# A minibinder against an arginine-rich surface of a CoA-binding protein

The surface covered by this binder, on a CoA-binding protein from Gemmatimonadota, consisted mostly of loops. It presented a tryptophan, a stretch of accessible backbone and several arginines. The 63-residue minibinder faced it mainly with its first and third helices.

Target sequence, possibly one domain of the protein: MSDLDRLSRLLAESSDPNNPSPETLASLISRLSTLAVVGVSRDPQKPARRVPSYLAAKGLEIIPVNPNASWILGRRARPTLAAVSEAVDLVLLFRPSEEAGVLVREGGERPERPALWLQEGIRDNAAASEARSSGRTVVQDLCLFKAHRCLRENRPDPIIPRVRAGESSGGRGTGPRR

Starting binder: MVWTDEQDDQLEKMAKELAARIRELGLSPEPARAYAERIAGKSPYSQDNIRDLVEEALRLAAQ

Here is the predicted structure of the unmutated complex.
Amino acid sequence: MSDLDRLSRLLAESSDPNNPSPETLASLISRLSTLAVVGVSRDPQKPARRVPSYLAAKGLEIIPVNPNASWILGRRARPTLAAVSEAVDLVLLFRPSEEAGVLVREGGERPERPALWLQEGIRDNAAASEARSSGRTVVQDLCLFKAHRCLRENRPDPIIPRVRAGESSGGRGTGPRR
Amino acid sequence: MVWTDEQDDQLEKMAKELAARIRELGLSPEPARAYAERIAGKSPYSQDNIRDLVEEALRLAAQ
Repeated sequence: MSDLDRLSRLLAESSDPNNPSPETLASLISRLSTLAVVGVSRDPQKPARRVPSYLAAKGLEIIPVNPNASWILGRRARPTLAAVSEAVDLVLLFRPSEEAGVLVREGGERPERPALWLQEGIRDNAAASEARSSGRTVVQDLCLFKAHRCLRENRPDPIIPRVRAGESSGGRGTGPRR
Repeated sequence: MVWTDEQDDQLEKMAKELAARIRELGLSPEPARAYAERIAGKSPYSQDNIRDLVEEALRLAAQ
């Protein structure tokens, strides 16, 4: 199954028929580097933690936005989207639909013109239509984790049983040491 | 390695400790930044983590 076929099947699960094409999503995902994540959580049982944690583990820079936490995923949480001074490729929203419209408009006004992504179960059709009419890429009611994994380079490698042999240490990694 | 709440709490603690030391030394803004960058740069954290640590320490020290 091709990456575009996987993305097409995933897009059919969203309630928004006006989401970008599989080709547009594949291009967007393959170029992602820096994301602002609004409504990110420290709770490991929530998608608002699990999805950003996955993306960070894949090497994406995650700038957390959460008024109630000082540090999330090794970064200082910004209290608002406006407080994100870094240029971002995408704004990922984990806030309820009734709050999403304000955030879509706020993200759409950013000078670097990021893509706007409302997670699974989140949509505001009026705000999305407005942003799309101004030339913005807007995705609604779709999980970025599931979409990211549709690309073959992002799929997990098969589990291969280890041969029992000593393993040399690797180089320094980024992030904390245990 | 996946980030944990304990590791995030340690970063918060380090920012507070740096800020307290900056205030103790009575450093003006430019020397304070240089100091925070030097100390935080010795950590095993990434440059993104270090940048956030320095900026937070400077913010707390100015309170």

All structures and binding changes here were computed, and none was measured. Each round mutated the incumbent, the best design up to that point, and was judged against it.

## Round 1

The binder's Met1 was changed to Asp and Glu12 to Gln. Met1, in a loop, had no stable partner, while Glu12, on helix 1, hydrogen-bonded to target Ser70 and rested against Trp71.

The pair brought a predicted loss, so the starting design stayed. The variant could not be placed reliably on the target, and the effects of the two mutations could not be separated.

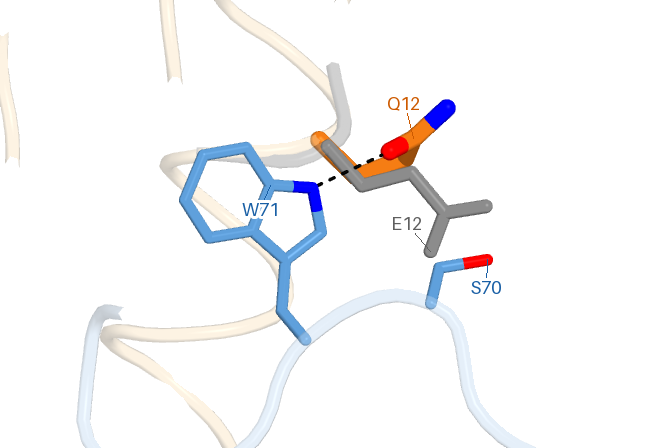
Binder Glu12 to Gln near target Ser70 and Trp71, with the old side chain gray, the new one orange and target residues blue. The close-ups each come from a single predicted structure, whose polar contacts are dashed; the text follows the consensus of the predictions, so the two can differ.

## Round 2

On binder helix 1, Asp5 was mutated to Asn. The aspartate had leaned on target Arg42, forming a salt bridge and a backbone hydrogen bond with it.

A large predicted gain made this the incumbent. Asn5 stayed against target Arg42 and hydrogen-bonded to its backbone and to target Arg49, while binder Glu12 lost its bond to Ser70. An amide can both donate and accept hydrogen bonds, which probably suited this spot better than a charge.

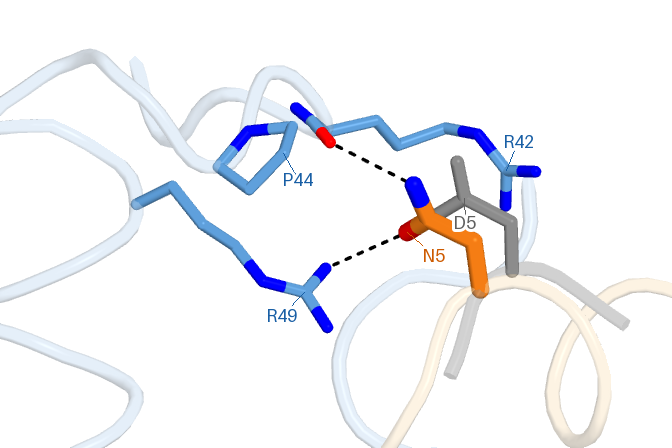
Binder Asp5 to Asn, with target Arg42, Pro44 and Arg49.

## Round 3

This round combined Asp8 to Asn on helix 1 with Glu56 to Asn on helix 3. Asp8 had contacted target Trp71, Ile72 and Leu73 and hydrogen-bonded to the backbone of Leu73 and Gly74. Glu56 had touched target Trp71 and formed a salt bridge with Arg76.

The result was a large predicted loss, and neither mutation was kept. No dependable binding arrangement emerged. The target's loop backbone may prefer a carboxylate as its hydrogen-bond acceptor, though the change at position 56 could also have contributed.

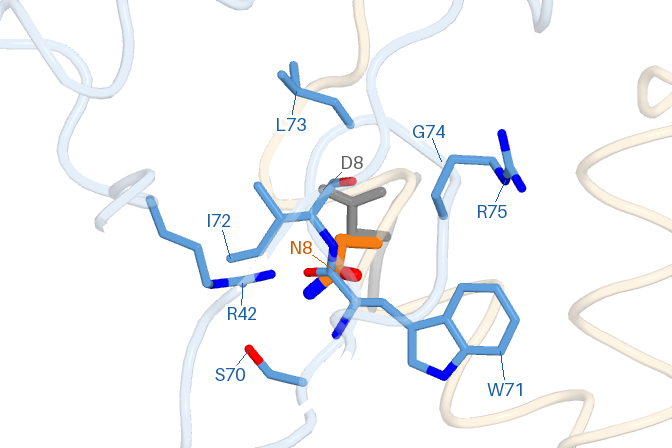
Binder Asp8 to Asn, overlaid on the earlier pose beside target Trp71, Ile72, Leu73 and Gly74.

## Round 4

Ser46 to Thr, at a binder loop position without lasting contacts, accompanied Asp52 to Leu on helix 3. Asp52 had formed salt bridges with target Arg75 and Arg78, hydrogen-bonded to the Arg76 backbone and lain against Trp71.

The variant was dropped after a large predicted loss, and its placement was uncertain. Leucine can make none of those polar interactions, a plausible cause, although it was not tested alone.

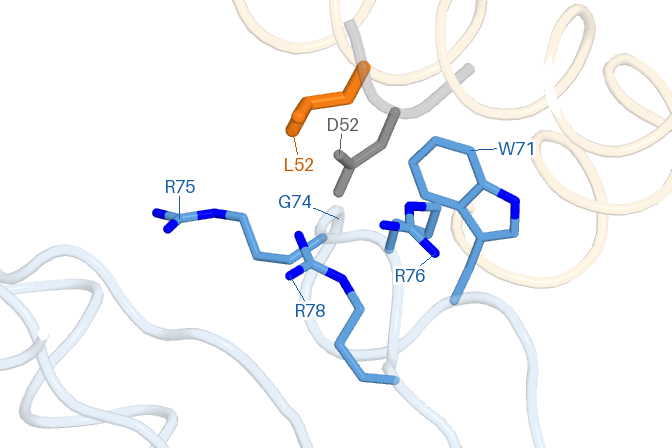
Binder Asp52 to Leu among target Trp71, Arg75, Arg76 and Arg78.

## Round 5

Binder Glu12, which now only rested against target Trp71, was changed to Arg.

This charge reversal gave a large predicted loss and was discarded. There was no trustworthy complex to inspect, but an added positive charge may have been unwelcome near so many target arginines. Round 1, which also removed this negative charge, was consistent with that reading.

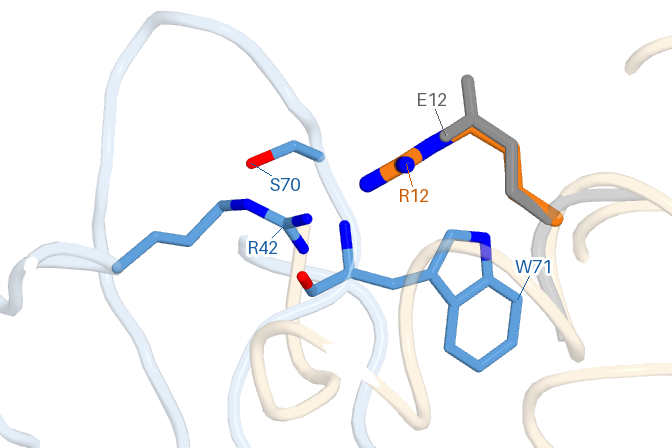
Binder Glu12 to Arg, overlaid on the earlier pose near target Arg42, Ser70 and Trp71.

## Round 6

Two neighbours on binder helix 3 changed, Gln47 to Pro and Asp48 to Arg. Gln47 had made no regular contact. Asp48 had lain against target Arg75, close to the like charge of target Glu61.

Together they produced a predicted gain, and both entered the incumbent. Arg48 formed a salt bridge with Glu61 while remaining against the positive Arg75. Turning repulsion from Glu61 into attraction was the likeliest explanation, although Pro47, which found no steady partner, might have helped by stiffening the helix's start.

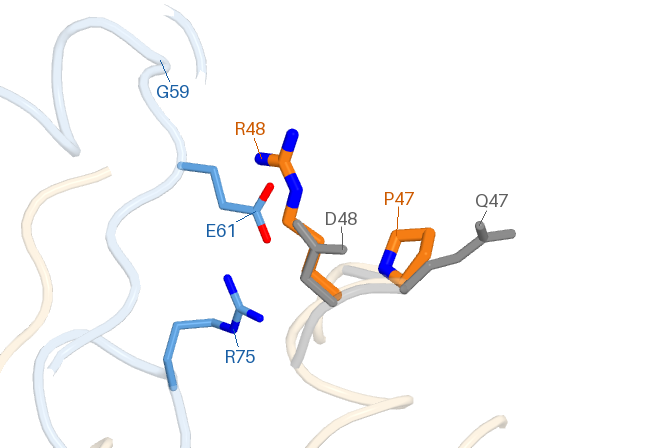
Binder Asp48 to Arg and Gln47 to Pro, with target Gly59, Glu61 and Arg75.

## Round 7

Met1 to Gln was paired with Ala15 to Ser on binder helix 1. Met1 had just brushed target Ala57, and Ala15 had grazed target Trp71.

Predicted binding was essentially unchanged, and the incumbent stood. Gln1 held no consistent contact and Ser15 still grazed Trp71, suggesting that both were peripheral.

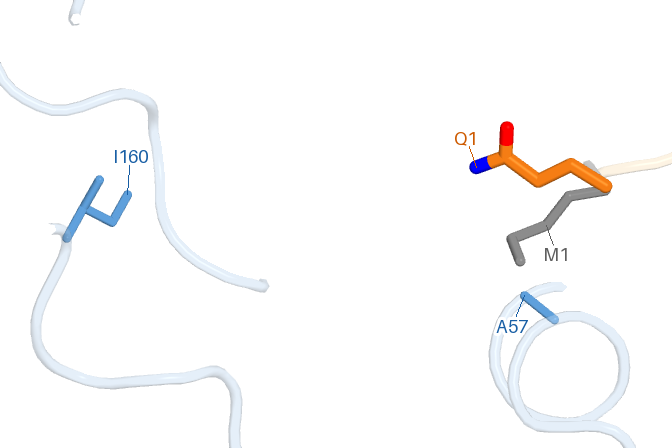
Binder Met1 to Gln, with target Ala57 and Ile160.

## Round 8

Ala15 to Ser returned, now with Asn49 to Gln on binder helix 3. Ala15 had lightly touched target Trp71, and Asn49 had hydrogen-bonded to the backbone of target Gly74.

A predicted gain carried both mutations forward. Each new residue kept its predecessor's contact. Elsewhere, binder Arg51 and Arg59 no longer sat near target Arg75 and Arg76, respectively, and binder Glu56 lost its salt bridge. Reduced repulsion may have helped. Comparison with round 7 pointed toward Gln49, without isolating it.

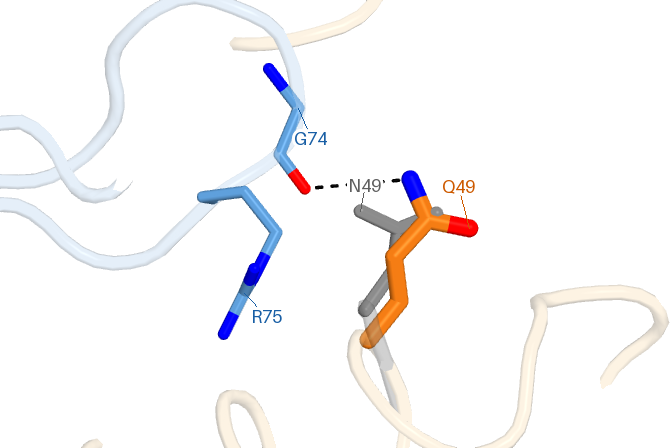
Binder Asn49 to Gln beside target Gly74 and Arg75.

## Round 9

Binder Asp52 was mutated to Ala. It had been pairing with target Arg75 and Arg78, bonding to the Arg76 backbone and touching Trp71.

The predicted loss was large, and Asp52 was retained. Ala52 touched only Trp71. Binder Arg48 also lost its salt bridge and Gln49 its hydrogen bond, although Glu56 regained its bridge to target Arg76. The carboxylate seemed both to grip the arginines and to position its neighbours.

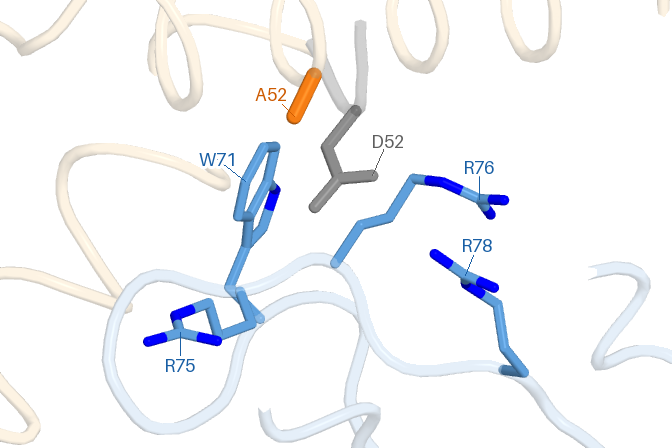
Binder Asp52 to Ala, with target Trp71, Arg75, Arg76 and Arg78.

## Round 10

Asp8 to Met replaced the binder side chain that had nestled against target Trp71 and Ile72 and hydrogen-bonded to the backbone of Leu73 and Gly74.

A large predicted loss left the incumbent in place. The variant had no convincing docked position. Methionine is longer and cannot reproduce those hydrogen bonds, so, together with round 3, this suggested a need for a short carboxylate.

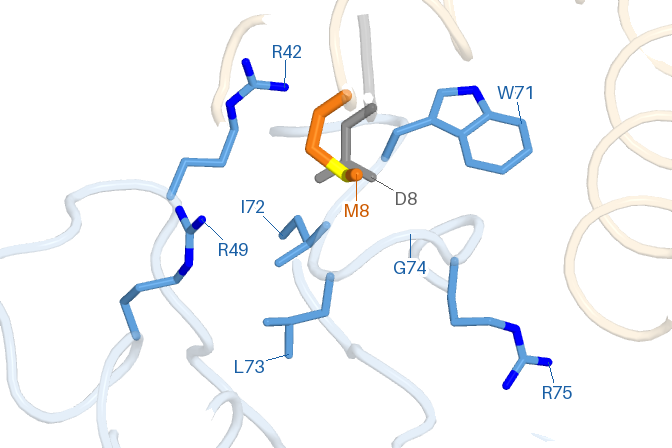
Binder Asp8 to Met beside target Trp71, Ile72, Leu73 and Gly74.

## Round 11

Binder helix 3 received Asp52 to Asn and Glu55 to Asp. Asp52 had engaged target Arg75, Arg78 and the Arg76 backbone, while Glu55 had rested on Arg76.

The pair was rejected with a predicted loss. Asn52 touched target Trp71 and Arg75 and bonded to the Gly74 backbone, but made no salt bridges, and Asp55 had no stable contact. Binder Arg51 replaced Arg48 as the charged partner of target Glu61. The missing charge at position 52 probably mattered, though the shorter Asp55 may have too.

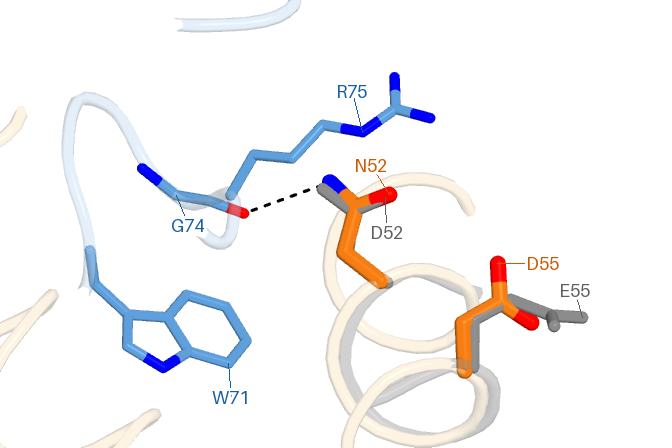
Binder Asp52 to Asn and Glu55 to Asp near target Trp71, Gly74 and Arg75, with the old binder overlaid on the new pose.

## Round 12

Trp3 to Val, in the binder's opening loop, came with Arg48 to Asn. Trp3 had covered target Leu73 and Gly74 and made a backbone hydrogen bond to target Arg49. Binder Arg48 had paired with target Glu61 and touched Arg75.

A predicted loss followed, and the incumbent held. Val3 kept the same partners, while Asn48 still touched Arg75 but traded the Glu61 salt bridge for a hydrogen bond. Either less buried surface or the lost charge pair could have been responsible.

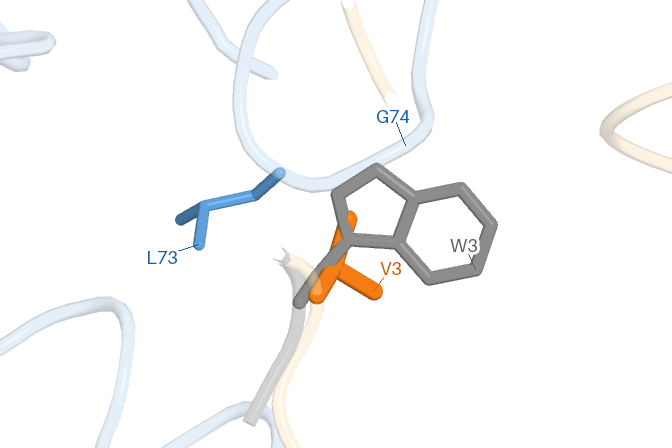
Binder Trp3 to Val against target Leu73 and Gly74.

## Round 13

Binder Asp52, the salt-bridge partner of target Arg75 and Arg78, was changed to Phe.

This caused a large predicted loss and was not kept. The ring lay against target Trp71 and Arg75 without polar bonds, and binder Arg48 and Leu53 lost packing contacts. As with the other replacements here, nonpolar contact apparently could not stand in for the carboxylate.

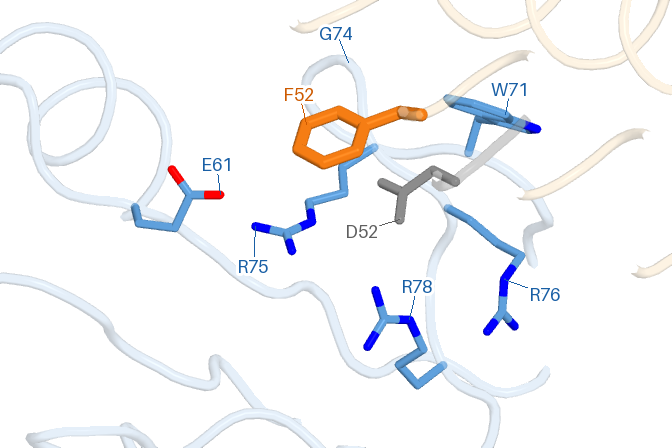
Binder Asp52 to Phe among target Trp71, Arg75, Arg76 and Arg78.

## Round 14

Met1 to Glu was combined with Leu11 to Phe on binder helix 1. Met1 had skimmed target Ala57 and Arg172, and Leu11 had sat against target Trp71 and Gly74.

A large predicted loss ruled the pair out. Glu1 still skimmed Arg172 and Phe11 kept leucine's partners, so the contacts did not explain the result. The bulkier ring may have fitted poorly, but an effect of Glu1 could not be excluded.

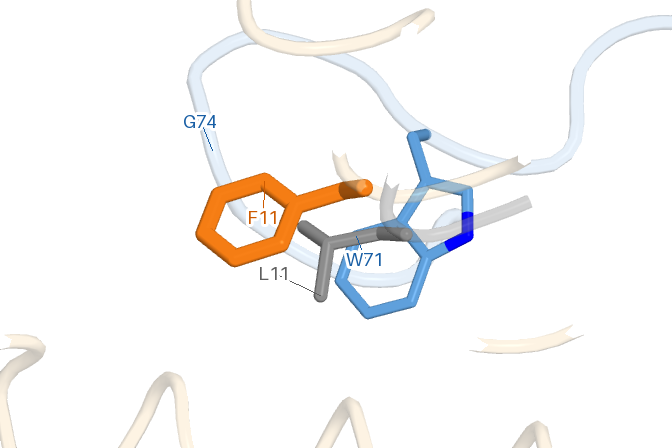
Binder Leu11 to Phe against target Trp71 and Gly74.

## Round 15

Binder Glu56, lying against target Trp71 and Arg76, was mutated to Trp.

The prediction showed no appreciable change, so Glu56 stayed. Trp56 touched the same residues, and binder Glu12 gained a hydrogen bond to target Trp71. In this design, position 56 did not appear to need a charge.

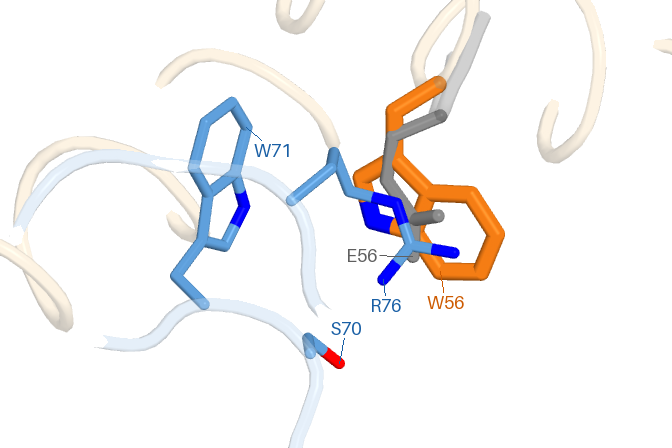
Binder Glu56 to Trp, with target Ser70, Trp71 and Arg76.

## The best design and what the target wanted

The round 8 design ranked best, with a large predicted gain over the start and a confidently modelled interface. It carried Asp5 to Asn, Ala15 to Ser, Gln47 to Pro, Asp48 to Arg and Asn49 to Gln.

Final binder: MVWTNEQDDQLEKMSKELAARIRELGLSPEPARAYAERIAGKSPYSPRQIRDLVEEALRLAAQ

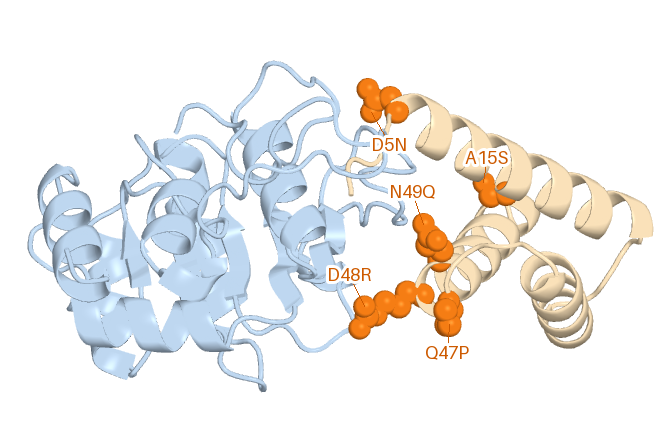
The final complex, with the target pale blue, the binder pale orange and side chains that differ from the start as orange spheres.

The predictions favored two short, acidic anchors on the binder: Asp8 against the backbone of target Leu73 and Gly74, and Asp52 against target Arg75, Arg76 and Arg78. At position 5 they preferred a neutral amide that reached both target Arg42 and Arg49. Paired mutations gave less direct support for a positive residue at 48 facing target Glu61, Gln at 49, and hydrophobic Trp3 and Leu11 over the target's loop. Position 56 accepted either glutamate or tryptophan.

They disfavored replacing either aspartate anchor, whether with a hydrophobic residue or, in paired tests, with asparagine. They also argued against a positive charge at position 12 and, less certainly, extra bulk at position 11.